Fitting a nanobody to a DUF7878 domain

A surface that mixes charges with greasy side chains poses a chemical problem: a binder has to cover the nonpolar parts without stranding polar groups away from water. The site on this DUF7878 domain-containing protein from Chitinophaga is such a surface, with leucines set among aspartates, glutamates and arginines on helices and loops. All structures here were modelled, so every effect on binding is a prediction, not a measurement.

Target sequence: MVKITFQITDTPTADTGLDALAYMEGDMQIHLHNTLFVSLPRTLLLDFAGFAQRWLDNHETSPSAYLPMNQEEAVLSIEKAGAGHYRITAANAEKGDFPPVKEEHVAEAFAKFLDELEKELRK

Starting nanobody: QVQLVESGGGLVQPGRSLRLSCAASGYTSKILREAWYRQAPGKQRELVASITTGGRTNYADSVKGRFTISRDNGKNTVYLQMNSLKPEDTAVYYCNVYLNEYWGQGTQVTVSS

The predicted pose of the binder on its target:
């Protein structure tokens, strides 16, 4: 099972001439098999949304790594690990054994993340 | 495959109006935010306007009061209404979603006498 949760922590004001939504931040948590796998503080939520949407649209053609737009190294990688299964790794992952997850569980978690973020943006 | 197609550009006289459209196809989920960027010759690409799925908008100072971004609720189409056009608005206009992920091919807007 894969579960992604987040809490919005900072939404910059729009009056700087910047795209303020590009810099909306949240603390994000990913659970694998009902166990905390990684905490990603101060994540640019719309930046991660683009990664999630790209994975949903076309994840079979290449390994997927999330490289935040404000960082030089990937913080999260999703690699195929057998038919219909993916291994998720992260630089700051919790210690433990996290076996591969099913494709549909990753897709469901990304879709739910996008749906929950959409609800926040409607407020 | 997600695709964005811009249309509605052209050559117009100063003071006139144009309406740009961005049609999105191939999406599997809701689009959270759309934006228009523009790039004039010799300049960097700059944000013009953005709109969230909830209708919150943001505009560059140079276009506030003249340009309006909007979305058609029944379609995956976003519009940029450009009024009181100036020669300084001459640029290629690009539609974008998810910041750096999805871009259209661009549509040329030229404002000249």
């Amino acid at each position: 099972m894969v579960k992604i949760t987040f809490q919005i922590t900072d939404t910059p004001t729009a009056d700087t001439g910047l795209d303020a939504l590009a810099y909306m931040e949240g603390d994000m948590q990913i659970h694998l098999h009902n166990t905390l796998f990684v905490s990603l503080p101060r994540t640019l939520l719309l930046d991660f949304a683009g990664f999630a949407q790209r994975w949903l649209d076309n994840h079979e053609t290449s390994p997927s790594a999330y490289l935040p737009m404000n960082q030089e190294e990937a913080v999260l990688s999703i690699e195929k690990a057998g038919a219909g299964h993916y291994r998720i790794t992260a630089a700051n992952a919790e210690k433990g054994d996290f076996p591969p997850v099913k494709e549909e569980h990753v897709a469901e978690a990304f879709a739910k993340f996008l749906d929950e973020l959409e609800k926040e943006l409607r407020k | 495959q997600v695709q964005l197609v811009e249309s509605g550009g052209g050559l117009v006289q100063p003071g006139r109006s144009l309406r740009l459209s961005c049609a999105a196809s191939g999406y599997t989920s809701k689009i959270l935010r759309e934006a228009w960027y523009r790039q004039a010759p010799g300049k960097q690409r700059e944000l013009v306007a953005s709109i969230t799925t909830g209708g919150r908008t943001n505009y560059a100072d140079s276009v506030k009061g003249r340009f309006t971004i909007s979305r058609d609720n029944g379609k995956n189409t976003v519009y940029l209404q450009m009024n009181s056009l100036k020669p300084e608005d001459t640029a290629v206009y690009y539609c974008n979603v998810y910041l750096n992920e999805y871009w259209g091919q661009g549509t040329q807007v030229t404002v000249s006498s």

Residues are numbered sequentially along each chain, not by an antibody scheme. Each design was made from the best one so far, called the parent sequence.

The first design made G54→S in the nanobody's CDR2 loop, where glycine grazed target L121 and R122. It was predicted to bind worse. No reliable pose emerged to show why.

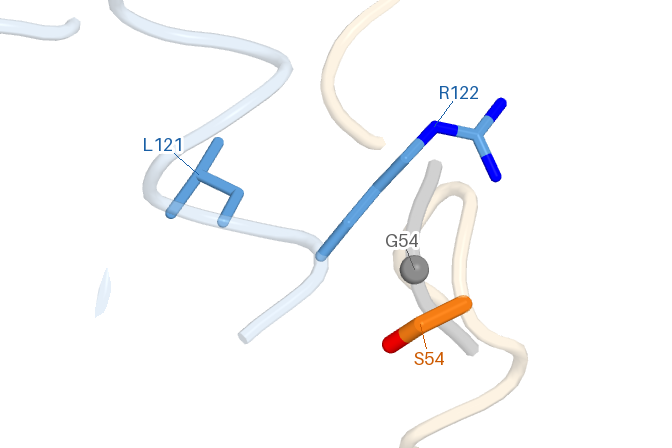
G54→S near target L121 and R122, with the old side chain gray, the new one orange and target residues blue. These views use one predicted model apiece and draw its polar contacts as dashes; the discussion ignores those that don't recur across predictions.

R56→H/Y98→S changed an arginine that hydrogen-bonded to the backbone of target L121 and a CDR3 tyrosine lying against target A49, G50 and Q53. Computed binding went down. The pose was uncertain, and either edit could have been responsible.

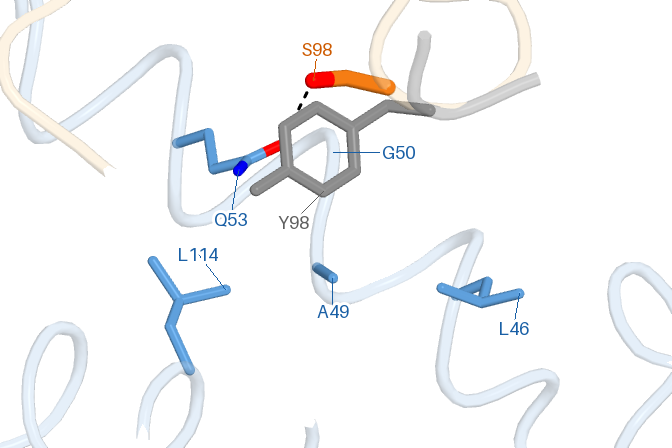
Y98→S beside target A49, G50 and Q53.

R56→I/Y102→N replaced the same arginine and a tyrosine that touched target Q53 and hydrogen-bonded to D57. This design was predicted to bind far worse. It could not be placed confidently, though isoleucine's side chain cannot make arginine's hydrogen bond, and asparagine may have lacked tyrosine's reach.

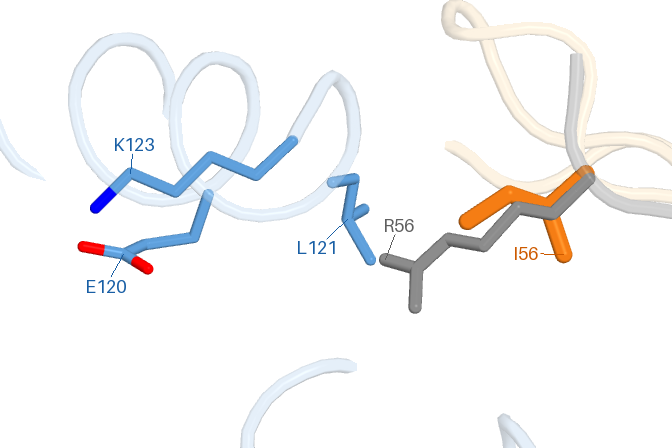
R56→I laid onto the parent's pose, near target E120, L121 and K123.

L32→Q/L99→D altered a CDR1 leucine nestled against target L46, L117, E118 and L121, and a CDR3 leucine against target A22, L46, D47 and M69. The modelled interface deteriorated sharply. There was no dependable pose, but putting polar groups on largely greasy patches, one beside an acid, was plausibly costly.

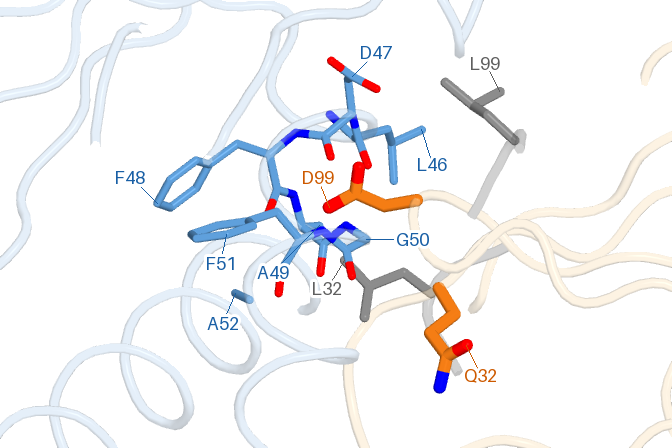
L32→Q/L99→D laid onto the parent's pose, near target L46, D47 and their helix neighbors.

R33→N replaced the CDR1 arginine that formed a salt bridge with target D19. The nanobody was predicted to bind more weakly. Its placement was unresolved; asparagine may have been too short to engage that target loop.

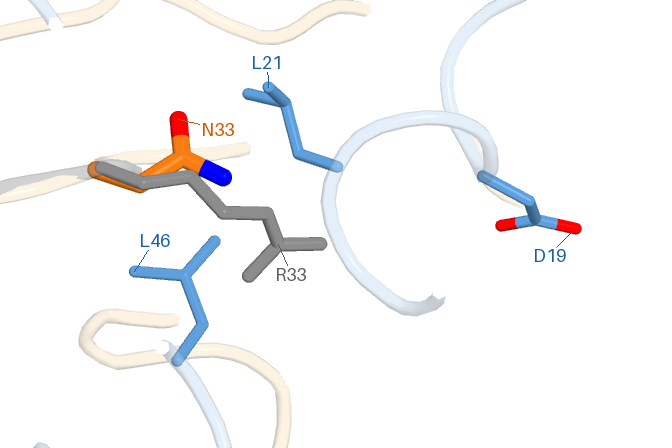
R33→N with target D19, L21 and L46.

T52→D/N100→Q changed a CDR2 threonine resting on target L21 and a CDR3 asparagine that only brushed target M69. Computed binding went up, and this became the parent sequence. D52 still touched L21, while Q100 lay against target D47 and M69 and hydrogen-bonded to D47 and the L67 backbone. Binder R56 also gained a bond to the backbone of target K123. Glutamine's extra carbon probably brought its amide within reach, although the two edits were not separated.

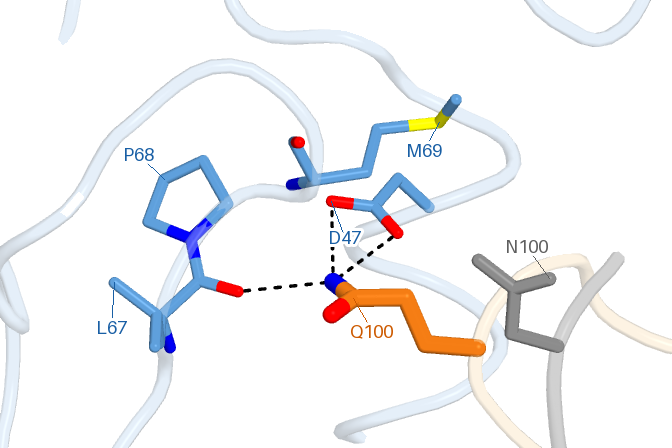
N100→Q among target D47, L67, P68 and M69.

Y98→N exchanged the ring that now covered target L46, A49, G50 and Q53 for a small amide. The design was predicted to bind much worse. N98 hydrogen-bonded to Q53 but left the other three, and binder Q100 lost its bond to target D47. Alanine and glycine leave a flat patch on a helix, which a ring probably covers far better.

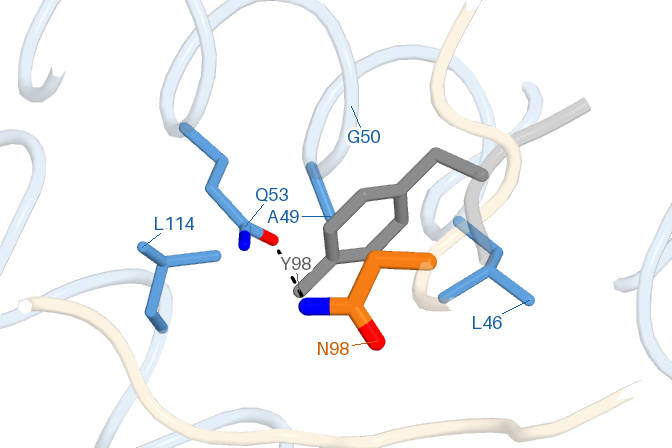
Y98→N facing target L46, A49, G50 and Q53.

L99→G/Y102→L edited the leucine touching target A22, L46 and M69, and the tyrosine hydrogen-bonded to target D57 and the backbone of Q53 and R54. Computed binding fell steeply. With no trustworthy pose, lost packing, lost hydrogen bonds and a floppier CDR3 all remained possible causes.

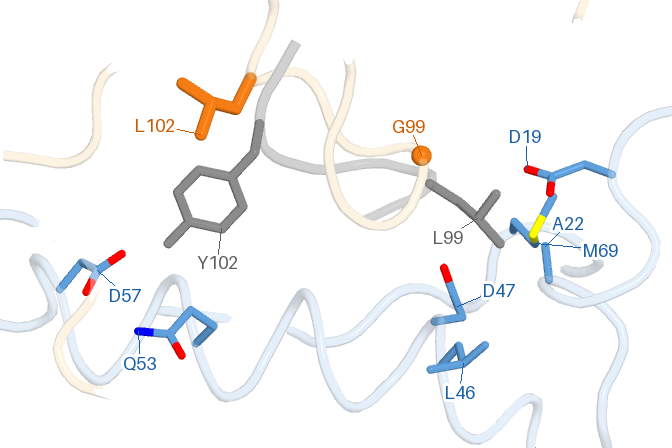
L99→G/Y102→L with target A22, L46, Q53, D57 and M69.

Q100→M swapped out the glutamine bonded to target D47 and the L67 backbone. The result was predicted to bind far more weakly. Its geometry was uncertain, but methionine offers similar length without an amide, suggesting that those hydrogen bonds mattered.

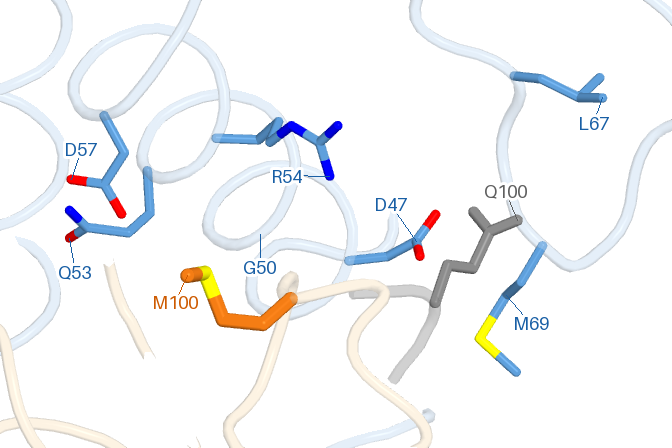
Q100→M laid onto the parent's pose, near target D47, L67 and M69.

R33→Y replaced the arginine that paired with target D19 and, in this parent, also touched L21 and L46. The modelled interface improved greatly, and the edit was carried forward. Y33 hydrogen-bonded to D19 and packed against all three residues. Elsewhere, binder K30 gained a salt bridge to target D115, and binder N58 a hydrogen bond to D19. Tyrosine seemed to suit this mixed patch, offering a hydroxyl to the acid and a broad ring to the leucines.

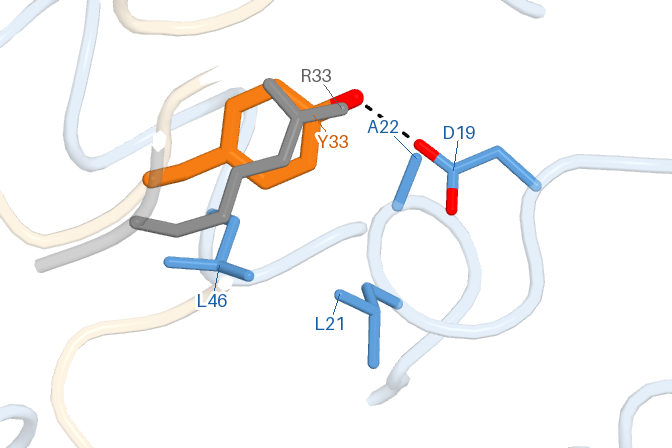
R33→Y beside target D19, L21, A22 and L46.

N58→L changed that CDR2 asparagine, which touched target L21 as well as bonding to D19. Computed binding went down. Leucine merely rested against D19, apparently giving up a hydrogen bond for too little new packing.

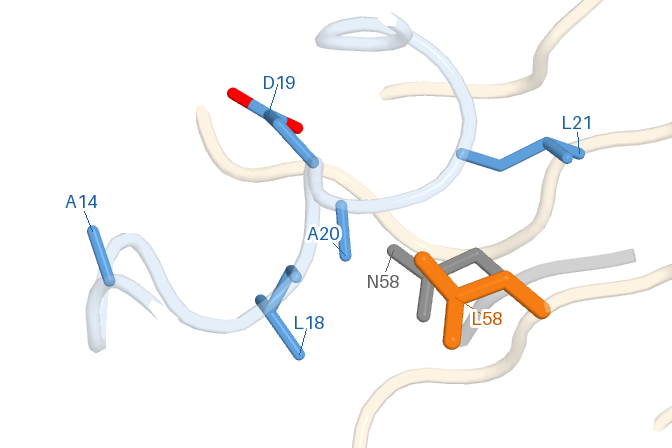
N58→L along target L18, D19, A20 and L21.

R56→K/Y98→E altered the arginine bonded to the backbone of target L121 and K123, and the tyrosine over target A49, G50 and Q53. The modelled interface deteriorated badly. K56 made only glancing contact, E98 kept just Q53, and binder Q100 lost its hydrogen bonds. Uncovering the helix may have unsettled the neighboring CDR3 residues, though either edit could have contributed.

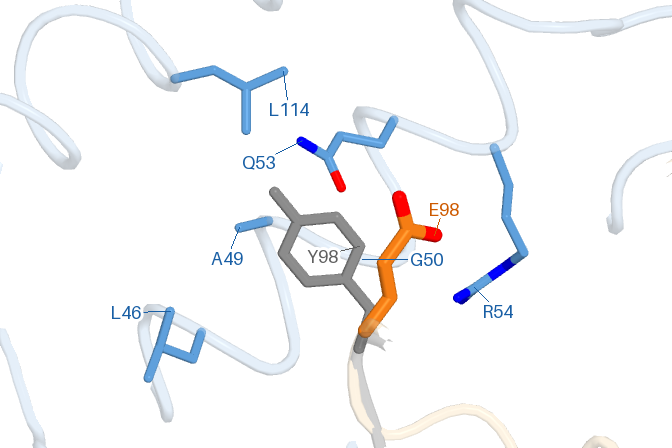
Y98→E opposite target A49, G50, Q53 and R54.

D52→N neutralized an aspartate that by now only skimmed target L21 and L121. Computed binding was about the same, and the parent sequence stayed. N52 was equally peripheral, so the charge here probably mattered little.

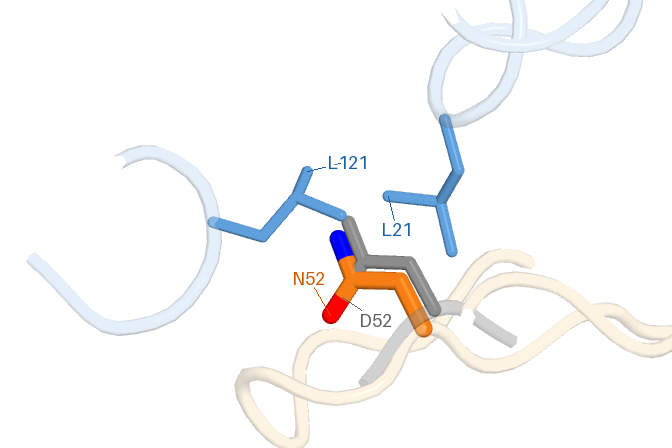
D52→N near target L21 and L121.

R56→K was then made alone, again replacing the arginine bonded to the backbone of target L121 and K123. The design was predicted to bind about as well as the parent sequence, which was retained. Lysine traded those bonds for contact with target L21. That tolerance pointed to Y98→E as the main liability in the earlier pair.

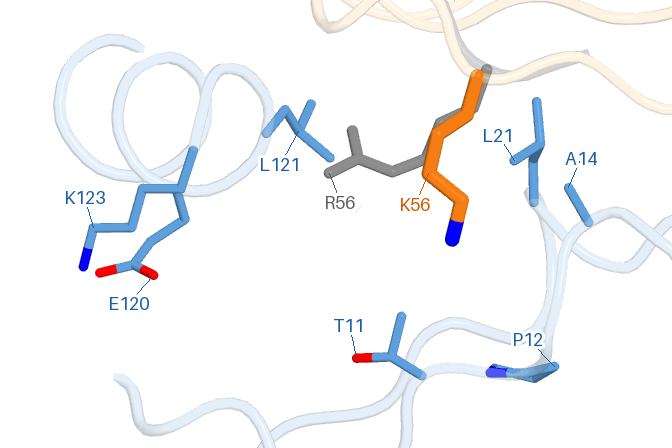
R56→K with target L21, L121 and K123.

Y98→N/L99→G changed adjacent CDR3 residues, one covering target A49, G50 and Q53, the other touching target A22, D47 and M69. Computed binding dropped sharply. N98 held only Q53, G99 scarcely reached the target, and the pose shifted, with binder Y33 losing target D19 and L21. Removing so much bulk probably changed how the whole nanobody sat.

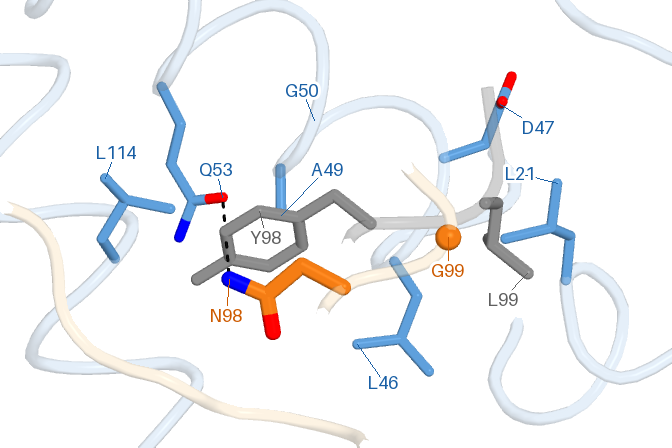
Y98→N/L99→G near target L21, D47, A49, G50 and Q53.

N58→F/L99→V replaced the asparagine contacting target D19 and L21, and the leucine on target A22, D47 and M69. This design was predicted to bind more tightly and became the parent sequence. F58 spread across target L18, D19 and A20, while V99 kept only M69. A flat ring may have covered enough of the loop to repay the lost hydrogen bond where leucine at 58 had not, but neither edit was tested alone.

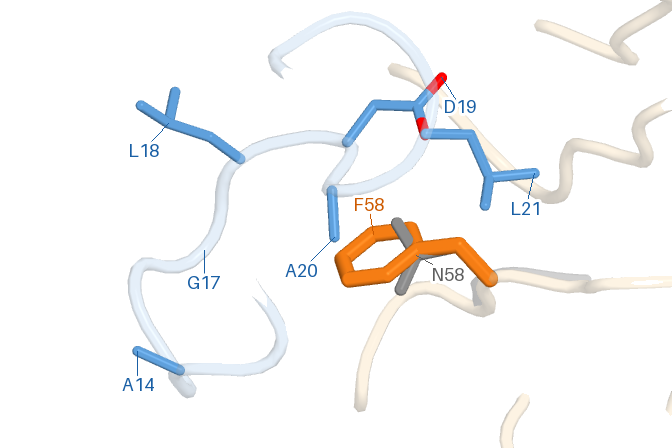
N58→F along target L18, D19, A20 and L21.

G54→L added a side chain where glycine lay just within reach of target L121 and R122. The modelled interface deteriorated, and the edit was dropped. Leucine packed against both, but neighboring binder T53 lost its packing on target E118 and L121. Since serine also fared worse, this turn may depend on glycine's small size or backbone freedom.

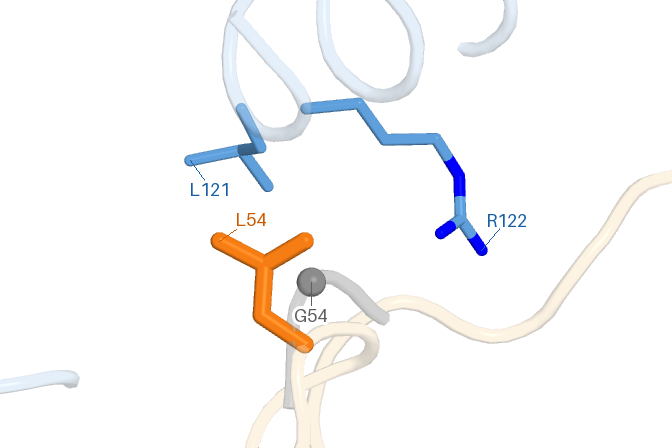
G54→L beside target L121 and R122.

The best design overall carried R33→Y/T52→D/N58→F/L99→V/N100→Q. It was predicted to bind far better than the start, with a confidently modelled interface.

Final nanobody: QVQLVESGGGLVQPGRSLRLSCAASGYTSKILYEAWYRQAPGKQRELVASIDTGGRTFYADSVKGRFTISRDNGKNTVYLQMNSLKPEDTAVYYCNVYVQEYWGQGTQVTVSS

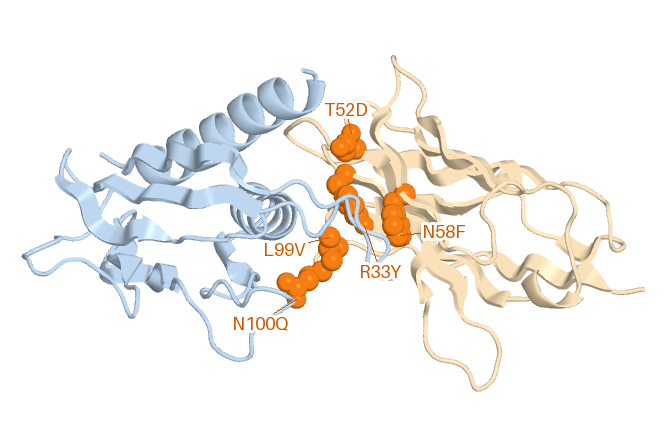
The final complex, with the target pale blue, the binder pale orange and side chains that differ from the start as orange spheres.

For this target, the predictions favor aromatic rings on shallow patches, supported by well-placed hydrogen bonds. The clearest cases are binder Y33, spanning target D19 and nearby leucines; binder Y98, covering the target helix at A49 and G50; and binder Q100, whose amide reaches target D47 and the L67 backbone. They also favor phenylalanine at binder position 58 together with valine at 99. Binder L32 and Y102 look worth keeping, though both were changed only in pairs, while positions 52 and 56 tolerate conservative swaps.

The predictions argue against putting a side chain on binder G54, a short amide at 33, leucine at 58 or methionine at 100. Every design that removed the ring at 98, or placed glycine or aspartate at 99, was also predicted to bind worse.